# Substitutions in a nanobody against a PepSY domain protein

The target, a PepSY domain-containing protein from an unclassified Marinobacterium (possibly one domain of it): MPSNAGENLSQREARELLESGHILSLSELHGRHAETFTGKILDLELERKDGKLIYEFEVLGSDGEVREYYIDAASGELLEEKLED

The starting binder, a nanobody numbered sequentially along its chain: QVQLQESGGGLVQAGGSLRLSCAASGRTSSIEVMGWFRQAPGKEREFVAAILLVFGSTYDADSVKGRFAISRDNAKNTVYLQMNSLKPEDTAVYYCAAMSIVGIKFDSRDYEYWGQGTQVTVSS

Predicted structure:
Amino acid sequence: MPSNAGENLSQREARELLESGHILSLSELHGRHAETFTGKILDLELERKDGKLIYEFEVLGSDGEVREYYIDAASGELLEEKLED
Amino acid sequence: QVQLQESGGGLVQAGGSLRLSCAASGRTSSIEVMGWFRQAPGKEREFVAAILLVFGSTYDADSVKGRFAISRDNAKNTVYLQMNSLKPEDTAVYYCAAMSIVGIKFDSRDYEYWGQGTQVTVSS
Repeated sequence: MPSNAGENLSQREARELLESGHILSLSELHGRHAETFTGKILDLELERKDGKLIYEFEVLGSDGEVREYYIDAASGELLEEKLED
Repeated sequence: QVQLQESGGGLVQAGGSLRLSCAASGRTSSIEVMGWFRQAPGKEREFVAAILLVFGSTYDADSVKGRFAISRDNAKNTVYLQMNSLKPEDTAVYYCAAMSIVGIKFDSRDYEYWGQGTQVTVSS
């Protein structure tokens, strides 16, 4: 069964998307967003949302603040950055 | 297919140390998280530690925090579990596990690939 819109993907779905090149690997994202990923990654999810595949990162920065980053998994484009309240 | 092979288990006195290794082979390019679980007799398999292979961030269960450290050597497709200050309650079969990223998971049911396990026995 395909995953529902706005929900997490299965392991099999994620692997297939990576192997087909439909989504970028974590290595590719790390290379494109090196300045974003200078802190500790507290959490990371791949989800389908509003017809898009999204990597959501939660990062603890050196300033002690936690930020959420939403990245288009297919294009690698940073879509949103926000401080966690 | 991905194969995981653990090594480094054995018998050690309380207070001692062991280092476990887990070598991944096969089609490892989609593996983004590796970790360790353990299972003592009569108990459920419990999370011990995990690492994001690309980013290097690590996650430890509270019961082992400060005593165990997971690390990786991506050139060898291998992760390690350095186990210090061992206690008899650490006695278990230790399993290496791996998955593609859908999230950082601490539930064994989310991990796709498993090793056969290595016994760690801590005597008092």

The site on the target spans a helical stretch bearing Q11, A14, R15 and L18, another bearing L26, S27 and H30, the loop residue F37, and a strand from K40 to L46. At the start, the binder's CDR1 touches target L26, its CDR2 sits around target H30 and I41, and its CDR3 runs along the strand and reaches target Q11 and R15.

All structures and outcomes here come from computation, and none is measured. Each mutant is built on the running best and compared with it.

## E32V and F55L

In what direction, if any, do E32V and F55L move predicted binding?

Sharply downward, so the starting design stays. In CDR1, V32 touches target L26 as the glutamate does. In CDR2, F55 lies among target L26, H30, F37, I41 and F57, whereas leucine reaches only H30 and I41. This largely hydrophobic pocket probably suits a broad ring, though the two substitutions cannot be separated.

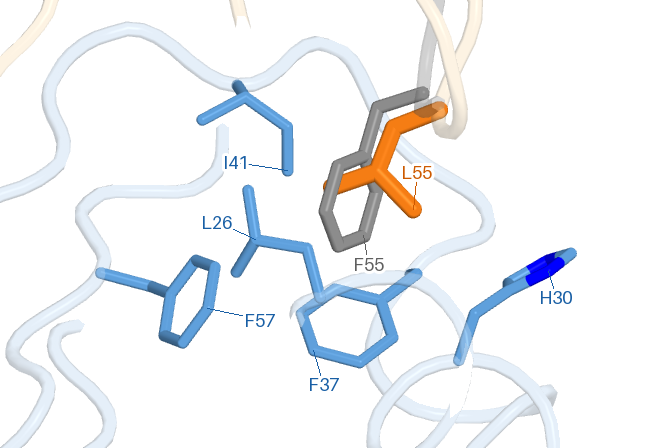
F55L beside target L26, H30, F37, I41 and F57, with the old side chain gray, the new one orange and target residues blue. Each close-up shows one of several predicted models, with close polar atoms joined by dashes; the text follows the consensus of the predictions, so the two can differ.

## S100A and V102A

Does the S100A, V102A mutant gain or lose predicted affinity?

It gains, and becomes the running best. Both positions are in CDR3. A100 keeps the serine's backbone hydrogen bond to target Q11 and adds contact with A14 and R15. A102, like valine, touches target Q11 and pairs backbones with L46. Small nonpolar side chains may let the loop settle closer to the helix.

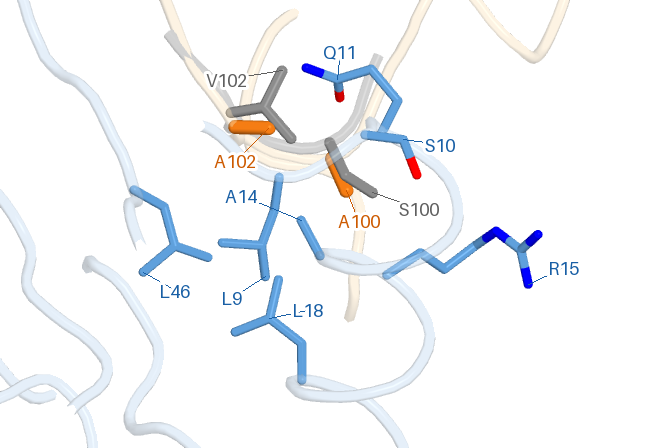
S100A and V102A near target Q11, A14, R15 and L46.

## M99E and K105P

Do M99E and K105P impair predicted binding?

No, they improve it, and both are carried forward. In CDR3, M99 only rests against target Q11, while glutamate also forms a salt bridge with R15. P105 sits against target Q11, which the lysine only grazes. The loop's hydrogen bonds rearrange, with binder A102 and G103 now bonding to target Q11 in place of A100, and binder I104 losing its backbone pairing with target L44. Charge pairing and a stiffer loop could each contribute.

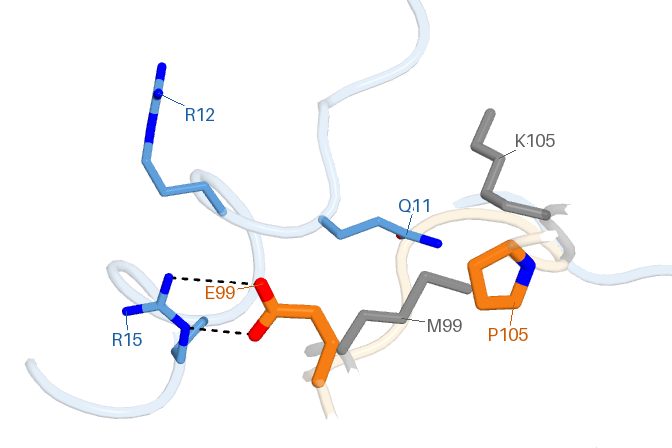
M99E and K105P near target Q11, R12 and R15.

## S57Y and I101V

Which way do S57Y and I101V move predicted binding?

Far downward, and neither is kept. In the running best, CDR2's S57 hydrogen-bonds to the backbone of target I41, and CDR3's I101 lies against target L26 and L44. The mutant cannot be placed on the target with confidence, so crowding by tyrosine or poorer filling by valine are only guesses.

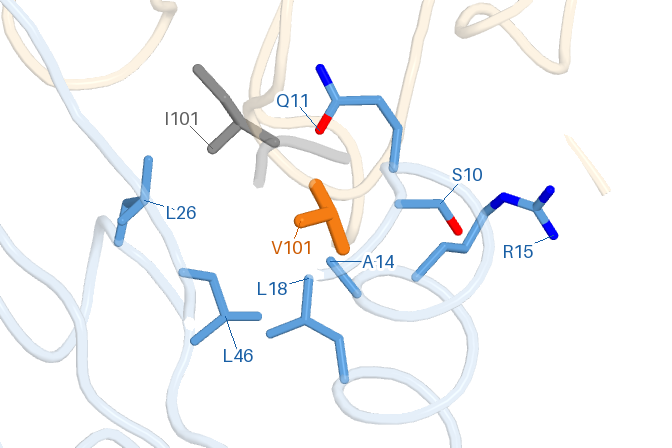
I101V, laid onto the earlier design's pose, near target Q11, A14, L18 and L26.

## S57F and I101L

Is the S57F, I101L mutant predicted to gain or lose affinity?

It loses, and the running best stands. The new phenylalanine lies along target G39, K40 and I41 but lacks the serine's hydrogen bond. L101 keeps target L26 and L44 and adds a backbone hydrogen bond to target Y55. Elsewhere, contacts disappear, including binder L52 with target I41. Bulk at position 57 may disturb CDR2's fit against the strand.

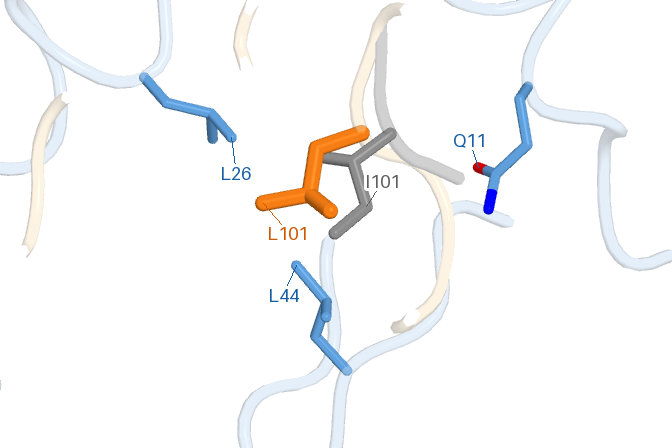
I101L near target Q11, L26 and L44.

## F55I and Y59R

Are F55I and Y59R expected to impair binding?

Yes, severely, and both are dropped. No reliable pose emerges. The pair removes two CDR2 anchors, the F55 ring in the pocket and the Y59 hydrogen bond to the backbone of target I41. Isoleucine may underfill the pocket, as leucine appears to, but either substitution could be responsible.

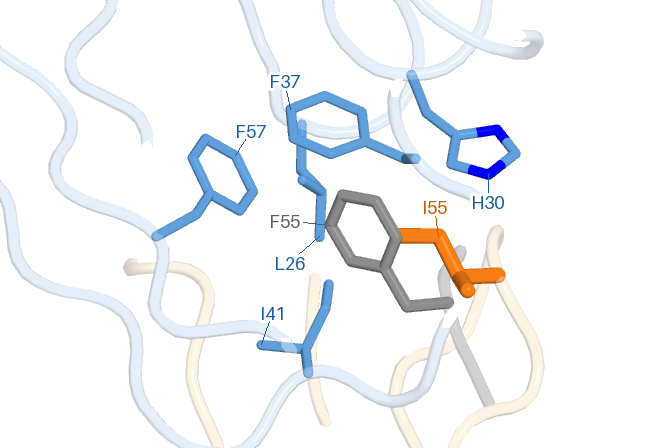
F55I beside target L26, H30, F37, I41 and F57.

## G103R and D110N

In what direction do G103R and D110N move modelled binding?

Upward, making this mutant the running best. In CDR3, G103 offers only a backbone hydrogen bond to target Q11. Arginine hydrogen-bonds to Q11 and the backbone of L9, and forms a salt bridge with target E45. N110 keeps the aspartate's contact with target Q11 and adds backbone hydrogen bonds to Q11 and R15.

The pose also shifts. Binder E32 now hydrogen-bonds to target S27 instead of L26, and binder S30 leaves target E19. Binder I101 now faces the target's Q11 helix, and I104 again pairs with target L44. The richer polar network plausibly explains the gain, though neither substitution can claim it alone.

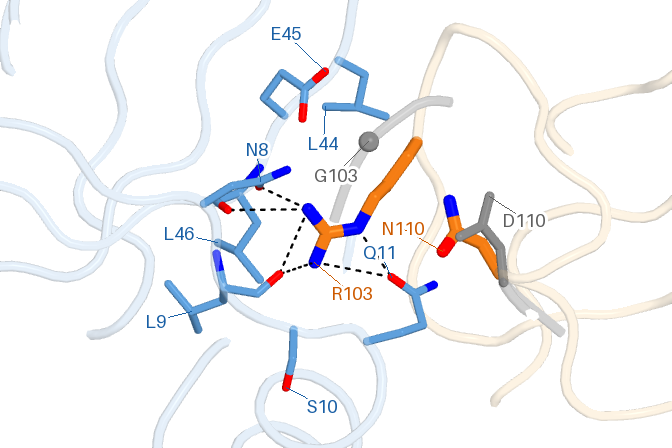
G103R and D110N near target L9, Q11 and E45.

## F55Y and Y111E

Does the F55Y, Y111E mutant gain or lose computed affinity?

It loses a great deal and is set aside. The binder's new tyrosine hydrogen-bonds to the backbone of target F37 and keeps H30, F37 and I41, but misses L26. In CDR3, Y111 only brushes target R15, and glutamate finds no lasting partner despite the opposite charge. Binder E32 also lets go of target S27. The loss may reflect a disturbed fit across several loops.

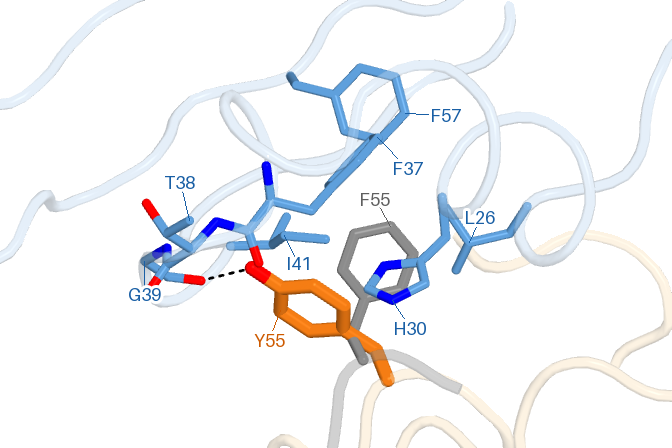
F55Y near target L26, H30, F37 and I41.

## L52I and A102L

Do L52I and A102L impair computed binding?

Yes, heavily, so neither is kept. Both turn glancing contacts into fuller ones, I52 in CDR2 with target I41, and L102 in CDR3 with target L26 and L44. Yet binder I104 loses its backbone pairing with target L44. Leucine may wedge the loop off the strand, which would fit the earlier gain when alanine replaces valine at position 102.

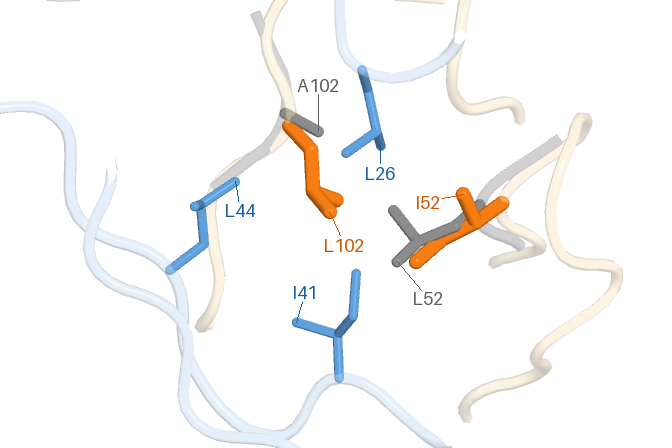
A102L and L52I near target L26, I41 and L44.

## S57R and I104V

Where do S57R and I104V take predicted binding?

Steeply downward, leaving the running best in place. Binder S57 scarcely meets target I41 in the current pose, while CDR3's I104 lies along target I41 to L44 and pairs backbones with L44. The mutant has no dependable pose. Valine may cover too little of the strand, or arginine may be too large for position 57.

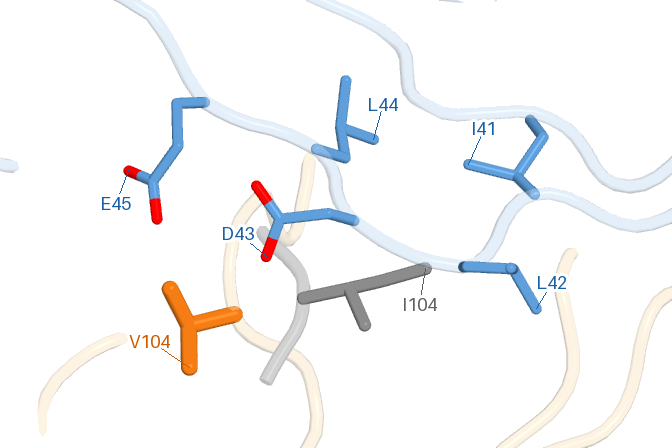
I104V, laid onto the earlier design's pose, beside target I41 to E45.

## E99Q and I101E

Is affinity predicted to rise or fall for the E99Q, I101E mutant?

It falls a long way, and both substitutions are discarded. The mutant's placement is uncertain, so only the old contacts offer clues. Glutamine lacks the charge behind binder E99's salt bridge with target R15. Binder I101 nestles among target Q11, A14, R15 and L18, a partly hydrophobic surface where burying a glutamate is probably costly.

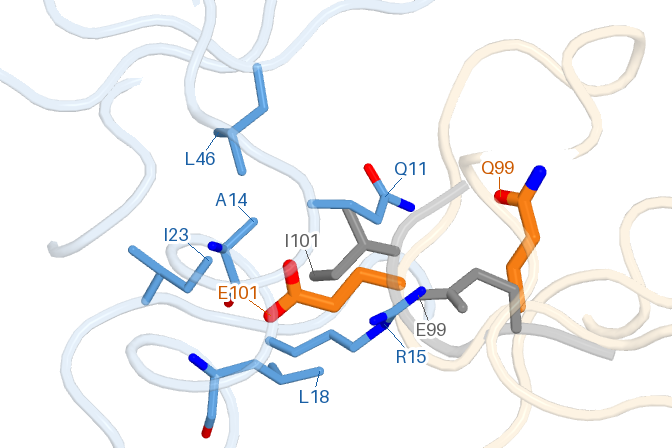
I101E and E99Q, laid onto the earlier design's pose, near target Q11, A14, R15 and L18.

## E32K and I101T

Do E32K and I101T weaken modelled binding?

Yes, greatly, and the running best is unchanged. Again no trustworthy pose is found. Binder E32 hydrogen-bonds to both the side chain and backbone of target S27, and lysine cannot accept such bonds. Threonine is smaller and more polar than I101, so it may cover target A14 and L18 poorly.

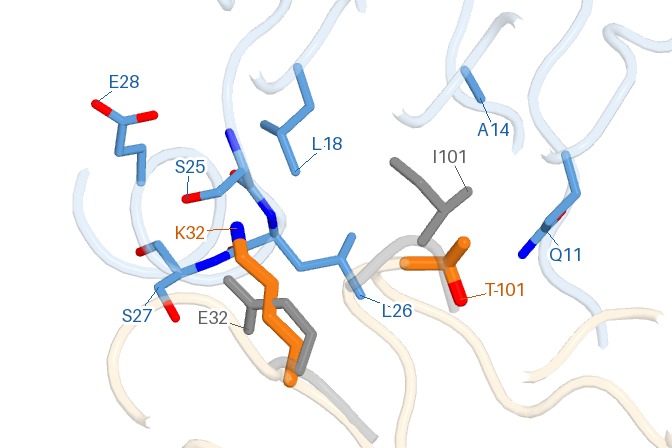
E32K and I101T, laid onto the earlier design's pose, near target A14, L18, L26 and S27.

## S57F and N110Y

Which way do S57F and N110Y push computed binding?

Far downward, with no convincing pose, and neither is retained. Binder N110 sits against target Q11 and bonds through its backbone to Q11 and R15, an arrangement a large ring might disrupt. Binder S57 makes little contact, but this is another loss involving a bulky residue there, suggesting limited room.

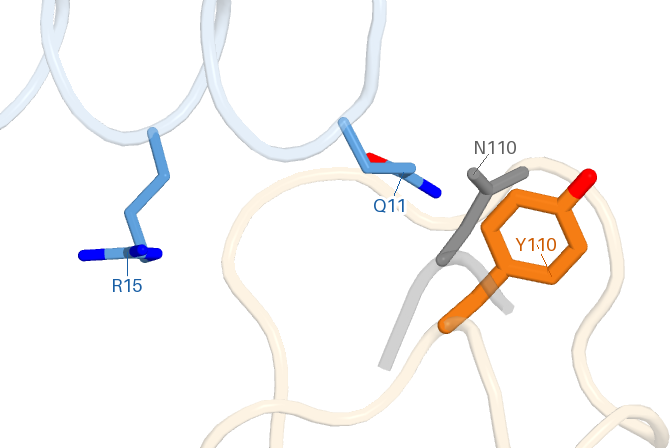
N110Y near target Q11 and R15.

## V54T and Y59E

Does the V54T, Y59E mutant gain or lose predicted affinity?

It loses substantially and is not carried forward. In CDR2, T54 keeps the valine's contacts with target S27 and H30 and adds L26. Y59 rests on target K40 and hydrogen-bonds to the backbone of I41, whereas glutamate holds no steady contact. Binder T58 also loses its bond to target K40, and binder E32 loosens from target S27. Binder S57 gains a bond to target I41, but apparently cannot make up for the tyrosine.

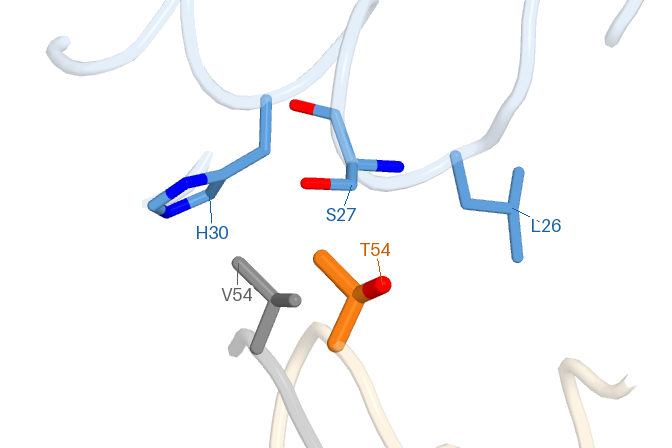
V54T near target L26, S27 and H30.

## N110G and Y111F

Are N110G and Y111F predicted to impair binding?

Yes, and both are left behind. Glycine keeps the backbone hydrogen bond to target Q11 but loses the bond to R15 and the asparagine's snug contact with Q11. Binder R103 also stops packing against target Q11. F111 skims target R15 just as tyrosine does, so position 110 is the likelier cause.

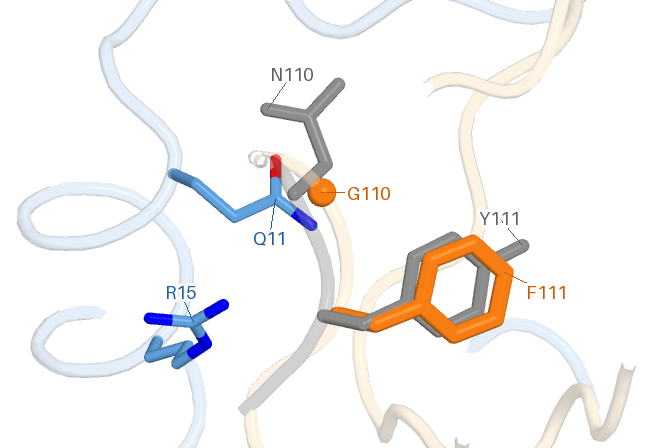
N110G and Y111F near target Q11 and R15.

## F55Y and R103K

In what direction do F55Y and R103K move expected binding?

Downward, so the running best holds. The tyrosine keeps the phenylalanine's contacts with target L26, H30, F37 and I41. Lysine preserves the arginine's hydrogen bonds to target L9 and Q11 and its salt bridge with E45. These contacts do not explain the loss, although both mutants carrying F55Y fare worse.

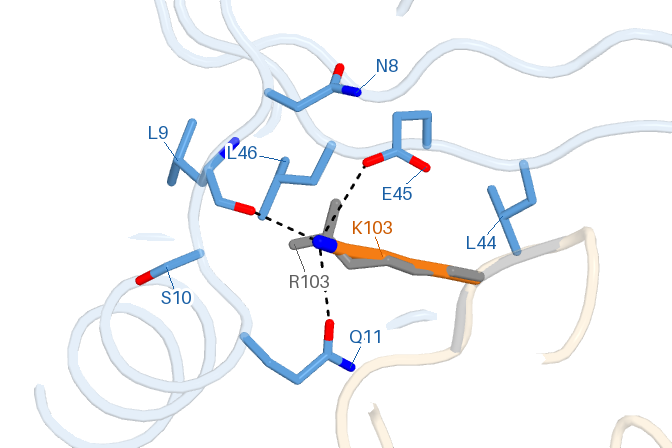
R103K near target L9, Q11 and E45.

## The design with M99E, S100A, V102A, G103R, K105P and D110N

The best design overall: QVQLQESGGGLVQAGGSLRLSCAASGRTSSIEVMGWFRQAPGKEREFVAAILLVFGSTYDADSVKGRFAISRDNAKNTVYLQMNSLKPEDTAVYYCAAEAIARIPFDSRNYEYWGQGTQVTVSS

Its substitutions all lie in CDR3. It is predicted to bind far better than the starting design, with a confidently modelled interface.

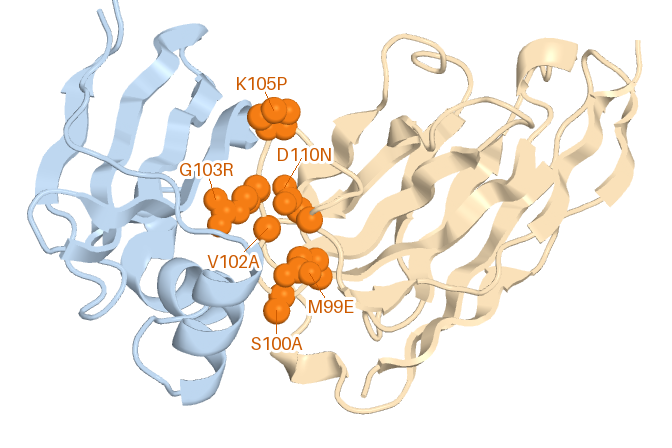
The final complex, with the target pale blue, the binder pale orange and side chains that differ from the start as orange spheres.

## What does this target want from a binder?

Around the target's Q11 helix, the predictions favor matched charges and hydrogen bonds. Binder E99 and E112 pair with target R15, binder R103 links target L9, Q11 and E45, and binder N110 holds target Q11 and R15. They also favor hydrophobic isoleucines, at 101 against target A14 and L18 and at 104 along the strand, with small alanines at 100 and 102 and proline at 105.

Across the rest of the site, they favor phenylalanine at binder position 55 for the pocket of target L26, H30, F37 and I41, with V54 alongside. Binder Y59 and the backbone of T58 hold target K40 and I41, and binder E32 hydrogen-bonds to target S27.

The predictions disfavor bulk at 57 or 102, charged residues at 59, glycine or tyrosine at 110, and every replacement tried for E32, F55, I101 and I104, even conservative ones. Because the substitutions come in pairs, these preferences are inferences, firmest at 55, 57 and 101, where several different mutants agree.